# Fitting a nanobody to a Twortvirinae transcriptional regulator

The surface this nanobody covers, on a transcriptional regulator from Twortvirinae, is mostly helical and mixes hydrophobic with charged side chains. All structures and binding outcomes here come from computational prediction, not measurement.

Target: MKRMEFEKGESTKQAVEKAVEKYLAKQDRLVPVKEAYEVLSQTNATVARMTYEGFEKIAREQLTEHAMKYM

Starting nanobody: QVQLVESGGGSVQAGGSLRLSCAASGSSLDPILMGWFRQAPGKEREGVAALLPSGGRTYYADSVKGRFTVSLDNAKNTVYLQMNSLKPEDTALYYCAAIDRSSSYPGGAEGYNYWGQGTQVTVSA

In silico complex, binder last:
Amino acid sequence: MKRMEFEKGESTKQAVEKAVEKYLAKQDRLVPVKEAYEVLSQTNATVARMTYEGFEKIAREQLTEHAMKYM
Amino acid sequence: QVQLVESGGGSVQAGGSLRLSCAASGSSLDPILMGWFRQAPGKEREGVAALLPSGGRTYYADSVKGRFTVSLDNAKNTVYLQMNSLKPEDTALYYCAAIDRSSSYPGGAEGYNYWGQGTQVTVSA
Repeated sequence: MKRMEFEKGESTKQAVEKAVEKYLAKQDRLVPVKEAYEVLSQTNATVARMTYEGFEKIAREQLTEHAMKYM
Repeated sequence: QVQLVESGGGSVQAGGSLRLSCAASGSSLDPILMGWFRQAPGKEREGVAALLPSGGRTYYADSVKGRFTVSLDNAKNTVYLQMNSLKPEDTALYYCAAIDRSSSYPGGAEGYNYWGQGTQVTVSA
């Protein structure tokens, strides 16, 4: 079980962006949006509380920027 | 639905320039990624350039870096590919493509779910 670390004043958007950044740092491939959500909703408390639609709205741009390296 | 129409192709001598246009129209025009691809006879289609409409981030294939520039005119819903210092090996059919939110892929050729019919670029020595 991953221990959640809490930072005072961090927004939902900031928390998701950090989680996605950390996850993508270990990925050397394109990551489908649904796959990222499935992984992060099981490993990150902020994402676990979100719908797929809410996650996608915040995370898709980061995932697309990462994916552009694998055109 | 998004409709893509390319224009601006033609014949040019090596060292010349062309500007391709891709008009994106339809009901709701909110693509998350726009891209340019090309396919020469007998070769696989390859990605050339891509642009994130949000924030304007761009990416280029190594073979075109420094020579090609992709840009977006939001007022006209048009994506451009400025091609400078053209070489014979740039000869190909050039396609405009887009990804919208219905795609499960955030990028890559498999993620593009809208394609134009292509515009021919021919570069003679």

Numbering is sequential along each chain, not by antibody convention. Target residues are labelled as such; all others are the binder's.

## Round 1

Ile32 in CDR1 and Arg101 in CDR3 have no assignable contacts, since the starting design has no reliable placement. Which way would binding move with I32D+R101W?

Result: Upward, by prediction, and both substitutions are kept. Asp32 forms a salt bridge with target Arg60. Trp101 lies against target Pro32, Val33, Leu63 and Ala67 and hydrogen-bonds to target Thr64. A charge pair beside a covered hydrophobic patch plausibly anchors the binder.

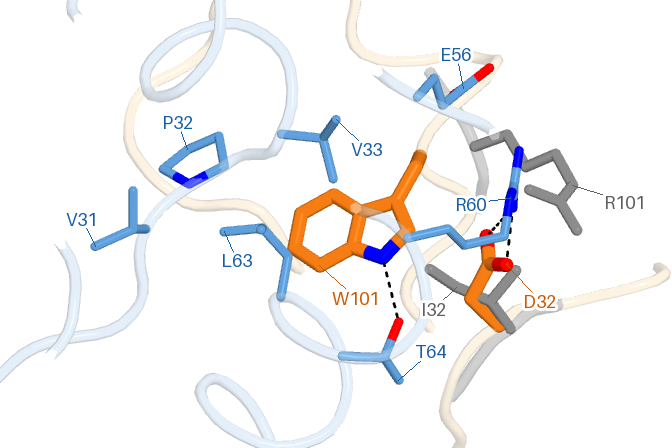
I32D+R101W near target Pro32, Arg60 and Thr64, with old side chains overlaid in gray, new ones in orange and target residues in blue. Only one of the repeated predictions is pictured each time, with dashes for its possible hydrogen bonds; only those that persist from model to model count as bonds in the text.

## Round 2

Trp101 covers that patch, while Tyr112 in CDR3 meets target Leu30. Is the binder worse after W101Y+Y112W?

Result: Yes, it is predicted to bind far worse, with no dependable placement. Tyrosine may be too small to replace the indole, though either substitution could be responsible.

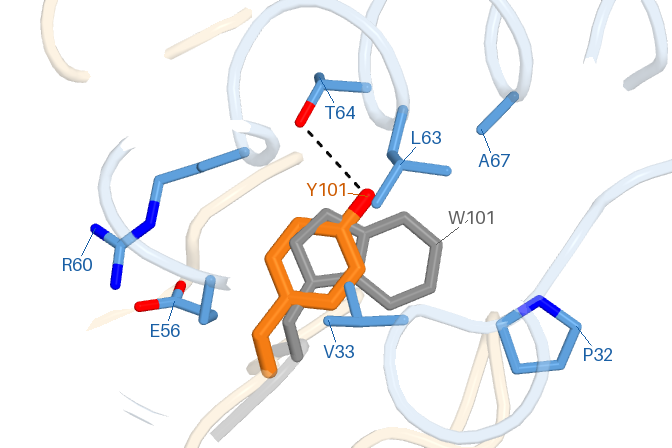
W101Y beside target Pro32, Val33 and Thr64.

## Round 3

Asp32 pairs with target Arg60, and Ala109 in CDR3 grazes target Leu30 and Pro32. How would D32N+A109F change engagement?

Result: Modelled engagement weakens greatly, leaving no clear pose. Asparagine lacks the charge for the salt bridge, and phenylalanine may crowd the target's loop.

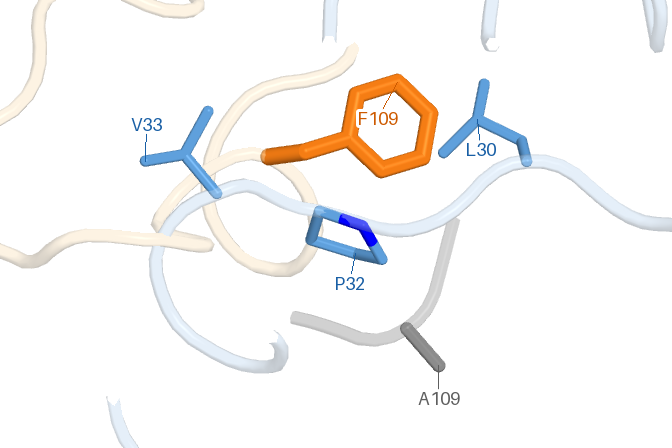
A109F overlaid near target Leu30, Pro32 and Val33.

## Round 4

Leu33 in CDR1 rests on target Thr64, Ala67 and Met68. In CDR3, Pro106 has no lasting contact and Ala109 only a marginal one. Is L33M+P106I+A109W worth synthesizing for tighter binding?

Result: No, it is expected to bind far worse, and its placement is uncertain. A bulky residue at 109 is again a suspect, as is losing a loop-stiffening proline.

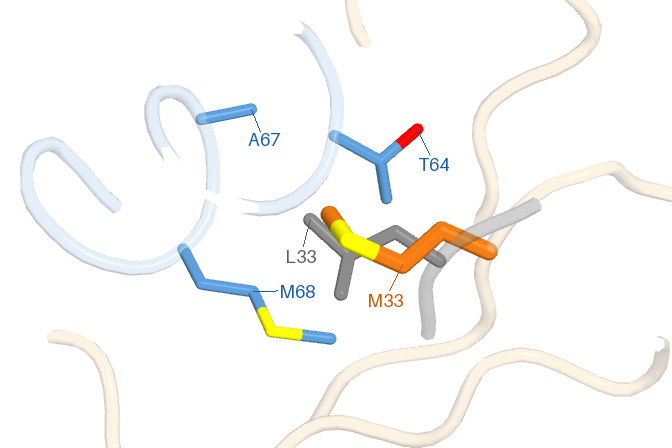
L33M beside target Thr64, Ala67 and Met68.

## Round 5

Tyr59 in CDR2 lies on target Met68 and Met71, and Tyr112 on target Leu30. Does Y59N+Y112W sacrifice binding strength?

Result: No, predicted strength improves, and both carry forward. Asn59 keeps contact with target Met68 and hydrogen-bonds to its backbone, while Trp112 covers target Met71. Aromatic rings suit methionine, so the pair may be complementary. Tolerance of Trp112 here also casts suspicion on W101Y in round 2.

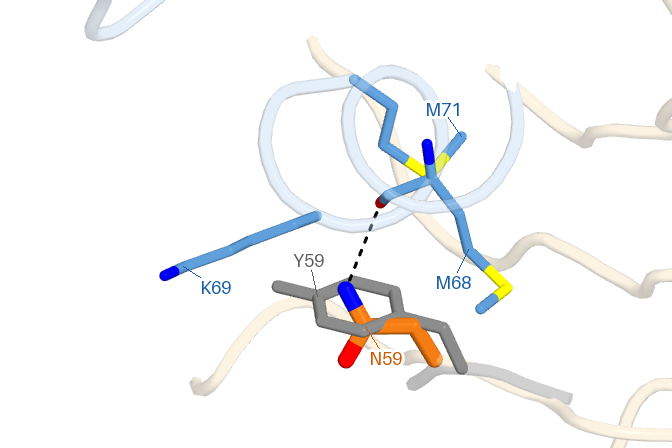
Y59N near target Met68, Lys69 and Met71.

## Round 6

In CDR2, Ala50 contacts target Met68 and Met71, and Thr58 brushes target Met68. Does A50P+T58Y give the target a stronger partner than the best design so far?

Result: No, a weaker one is predicted. The new residues keep those contacts, but Leu52 loses its packing against target Thr64, as does Asn59 against target Met68. Proline may distort the backbone supporting them.

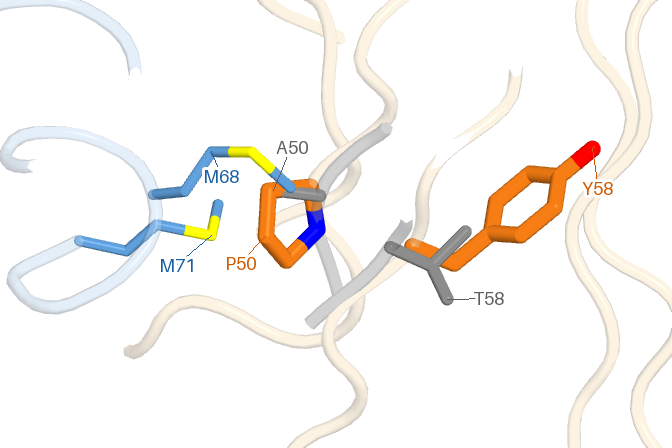
A50P+T58Y beside target Met68 and Met71.

## Round 7

Leu52 in CDR2 touches target Thr64, Glu65 and Met68. Trp101 spans its patch, now including target Leu30 and Arg60. Where would L52Y+W101F take binding?

Result: Far downward, by prediction, with no settled pose. Phenylalanine cannot donate the indole's hydrogen bond, and tyrosine may be too large at 52.

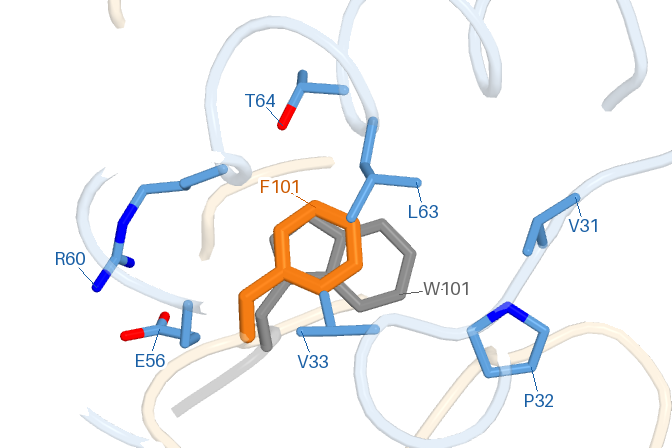
W101F near target Pro32, Arg60 and Thr64.

## Round 8

Glu110 in CDR3 skims target Leu30, and Trp112 covers target Met71. Is the E110M+W112G variant a poorer binder than the best design so far?

Result: Yes, computed binding is far poorer, and the binder cannot be placed reliably. Glycine leaves nothing to cover the methionine, a likely cost, although E110M may contribute.

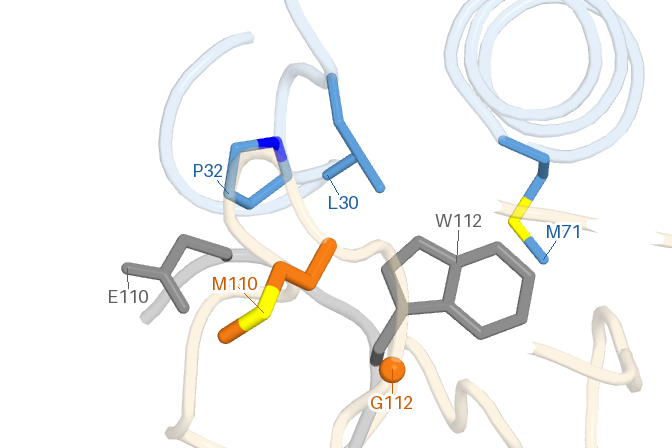
E110M+W112G with target Leu30, Pro32 and Met71.

## Round 9

Leu33 and Ala50 both press against target Met68 and nearby residues. What would L33Y+A50Y do to engagement?

Result: It weakens predicted engagement sharply, and no convincing pose emerges. These close-set positions probably lack room for a pair of aromatic rings.

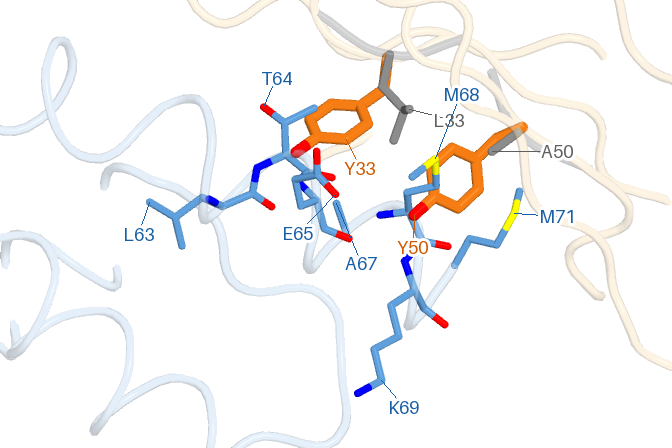
L33Y+A50Y overlaid near target Thr64, Ala67, Met68 and Met71.

## Round 10

Gly55 in CDR2 and Ala109 make no steady contact at this stage, while Ile99 in CDR3 just reaches target Leu30 and Ala67. Is G55A+I99F+A109Q worth making for tighter binding?

Result: Probably not; predicted binding is about unchanged, so the variant is set aside. Phe99 sits more fully on the same residues, and Ser54 hydrogen-bonds to target Glu61. Lost packing, of Asp32 against target Arg60 and Leu33 against target Ala67, may offset these gains.

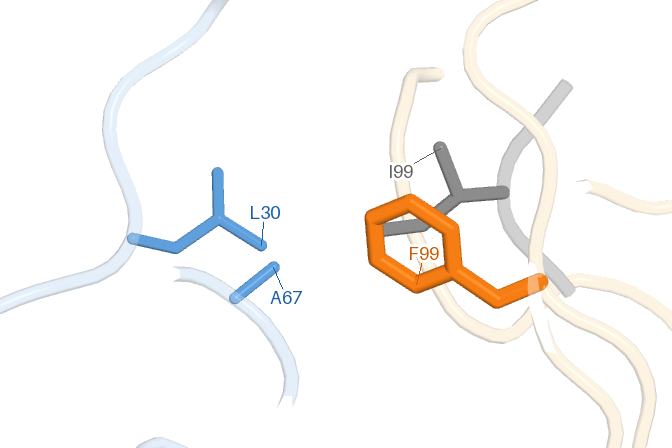
I99F beside target Leu30 and Ala67.

## Round 11

Leu29 in CDR1 has no regular partner, and Ile99 still grazes target Leu30 and Ala67. Does L29F+I99F cost binding strength?

Result: No, modelled strength is roughly preserved, but neither substitution is kept. Phe29 finds no partner, and Leu52 gains contact with target Glu61. Phe99 fills in as before while Asp32 and Leu33 lose the same packing, suggesting that the ring merely trades contacts.

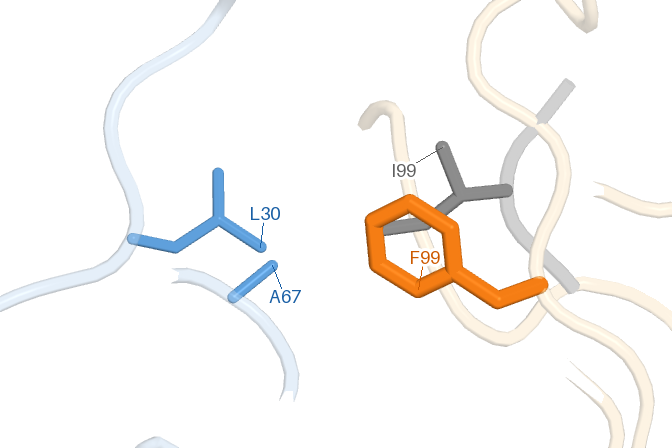
I99F with target Leu30 and Ala67.

## Round 12

Leu33 lies on target Thr64, Ala67 and Met68; Gly55 and Ala109 lack stable contacts. Would L33A+G55A+A109Q give the target a stronger partner?

Result: Yes, a stronger one is predicted, and all three are kept. Ala33 retains only target Met68, Ala55 brushes target Glu61, and Gln109 skims target Pro32, Lys34 and Tyr52. Ser102 gains hydrogen bonds to target Glu56 and Arg60. Since G55A and A109Q bring no gain alongside I99F in round 10, the smaller residue at 33 may be what lets the binder settle, though it is not tested alone.

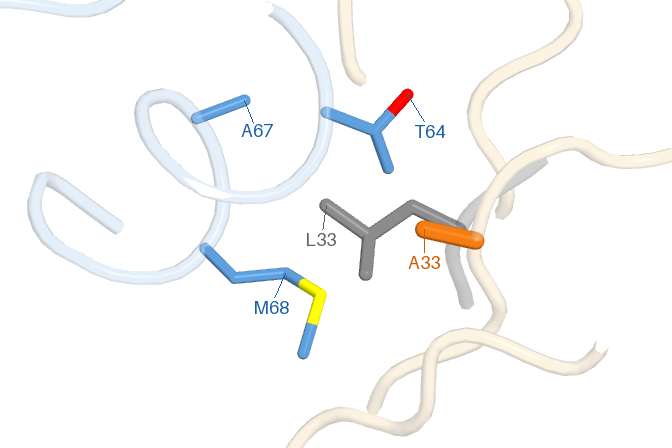
L33A beside target Thr64, Ala67 and Met68.

## Round 13

Ile99 lightly touches target Leu30 and Ala67, and Ser104 in CDR3 has no steady contact. In which direction would I99F+S104R move binding?

Result: Steeply downward, in the prediction. Phe99 and Trp101 add packing and Arg104 finds no partner, while Ser102 loses its hydrogen bonds to target Glu56 and Arg60. Phe99, tolerated earlier, may suit the adjusted interface less well, but Arg104 could share the blame.

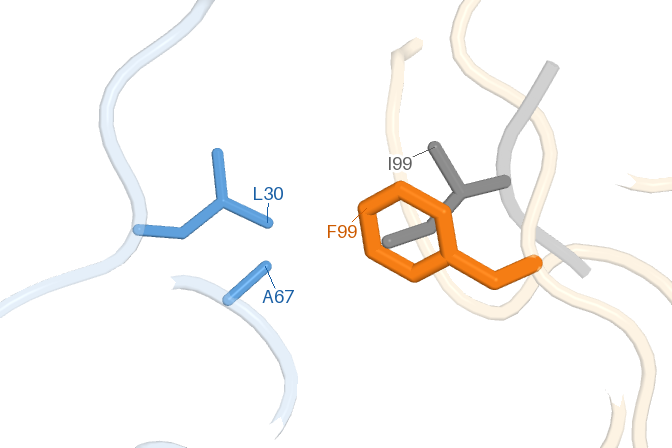
I99F near target Leu30 and Ala67.

## Round 14

Leu52 rests on target Glu61, Thr64 and Met68, and Arg57 in CDR2 forms a salt bridge with target Glu65. Is the binder worse after L52F+R57Y?

Result: Yes, far worse by prediction, with no trustworthy pose. Tyrosine cannot supply the positive charge, and a ring at 52 may crowd the helix, as suspected in round 7.

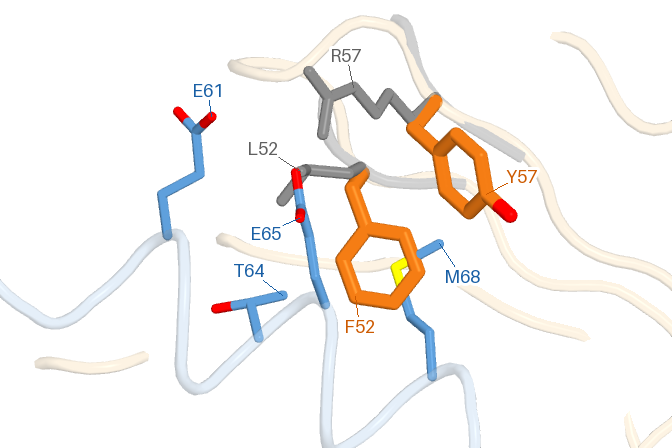
L52F+R57Y overlaid near target Glu61, Thr64, Glu65 and Met68.

## Round 15

Ala33 contacts target Met68, and Ser54 in CDR2 grazes target Glu61. How would A33L+S54G alter engagement?

Result: It weakens computed engagement. Leu33 regains target Thr64 and Ala67, yet Gly54 and Leu52 lose target Glu61, and Trp101 loses target Leu30. Leucine may prop the surfaces apart, although glycine could also loosen CDR2.

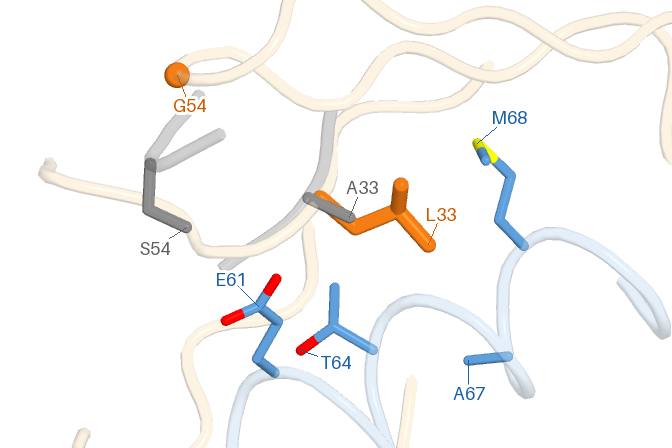
A33L+S54G with target Glu61, Thr64, Ala67 and Met68.

## Round 16

Asp32 pairs with target Arg60, and Asn59 bonds to the backbone of target Met68. Is D32P+N59R worth synthesizing if the goal is tighter binding?

Result: No, it is expected to bind far worse, and has no definite placement. Proline removes the negative charge, and arginine is probably too long to reproduce asparagine's hydrogen bond.

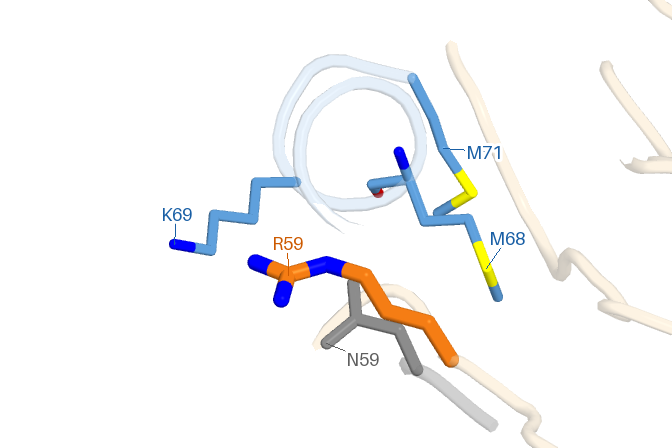
N59R near target Met68, Lys69 and Met71.

## Round 17

Asp32 holds its salt bridge, while Trp101 covers the hydrophobic patch and bonds to target Thr64. Does D32N+W101M give up binding strength?

Result: Yes, a great deal of predicted strength, along with any reliable pose. Asparagine is neutral, and methionine offers neither a broad ring nor a side-chain hydrogen-bond donor; either loss could explain the drop.

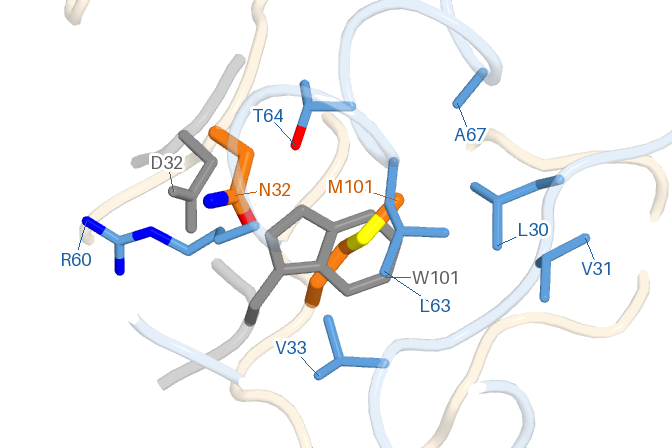
D32N+W101M near target Val33, Arg60, Leu63 and Thr64.

## Round 18

Neither Pro53 in CDR2 nor Ser104 touches the target consistently. Does P53V+S104R offer it a stronger partner than the best design so far?

Result: Yes, a stronger one is predicted, and both are kept. Neither new residue makes steady contact, but target Glu61 gains a hydrogen bond from Ser54 and a salt bridge from Arg57. Asn59 loses its backbone bond, and Ser102 its bond to target Glu56. Replacing proline may let CDR2 adjust toward the acidic residues, though a contribution from S104R cannot be excluded.

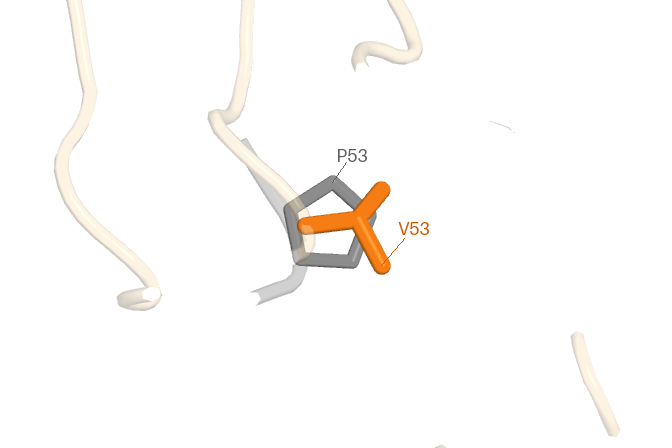
P53V, with no target residue near enough to draw.

## What this target wants

The round 18 design is the best overall, with a confidently modelled interface and far better predicted binding than the start. It carries I32D+L33A+P53V+G55A+Y59N+R101W+S104R+A109Q+Y112W.

Final nanobody: QVQLVESGGGSVQAGGSLRLSCAASGSSLDPDAMGWFRQAPGKEREGVAALLVSAGRTNYADSVKGRFTVSLDNAKNTVYLQMNSLKPEDTALYYCAAIDWSSRYPGGQEGWNYWGQGTQVTVSA

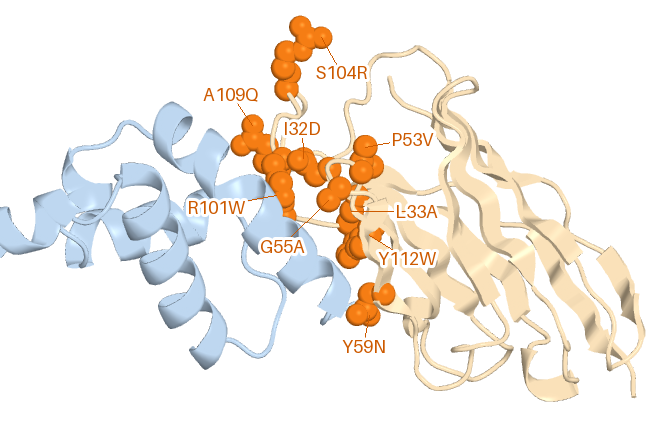
The final complex, with the target pale blue, the binder pale orange and side chains that differ from the start as orange spheres.

The predictions favor tryptophan at 101, against target Pro32, Val33 and Arg60 and hydrogen-bonded to target Thr64. They also favor complementary polar groups along the helix: Asp32 for target Arg60, Arg57 for target Glu61 and Glu65, and Ser54 for target Glu61. Target Met68 is surrounded by the modestly sized Ala33, Ala50, Leu52 and Asn59, while target Met71 takes the rings of Trp112 and framework Phe37.

They disfavor variants that remove the charge at 32 or 57, shrink either tryptophan, or put aromatic rings at 33, 50, 52 or 109. Extra packing at 99 brings no predicted gain. Because every round combines substitutions, each of these single-position preferences remains an inference.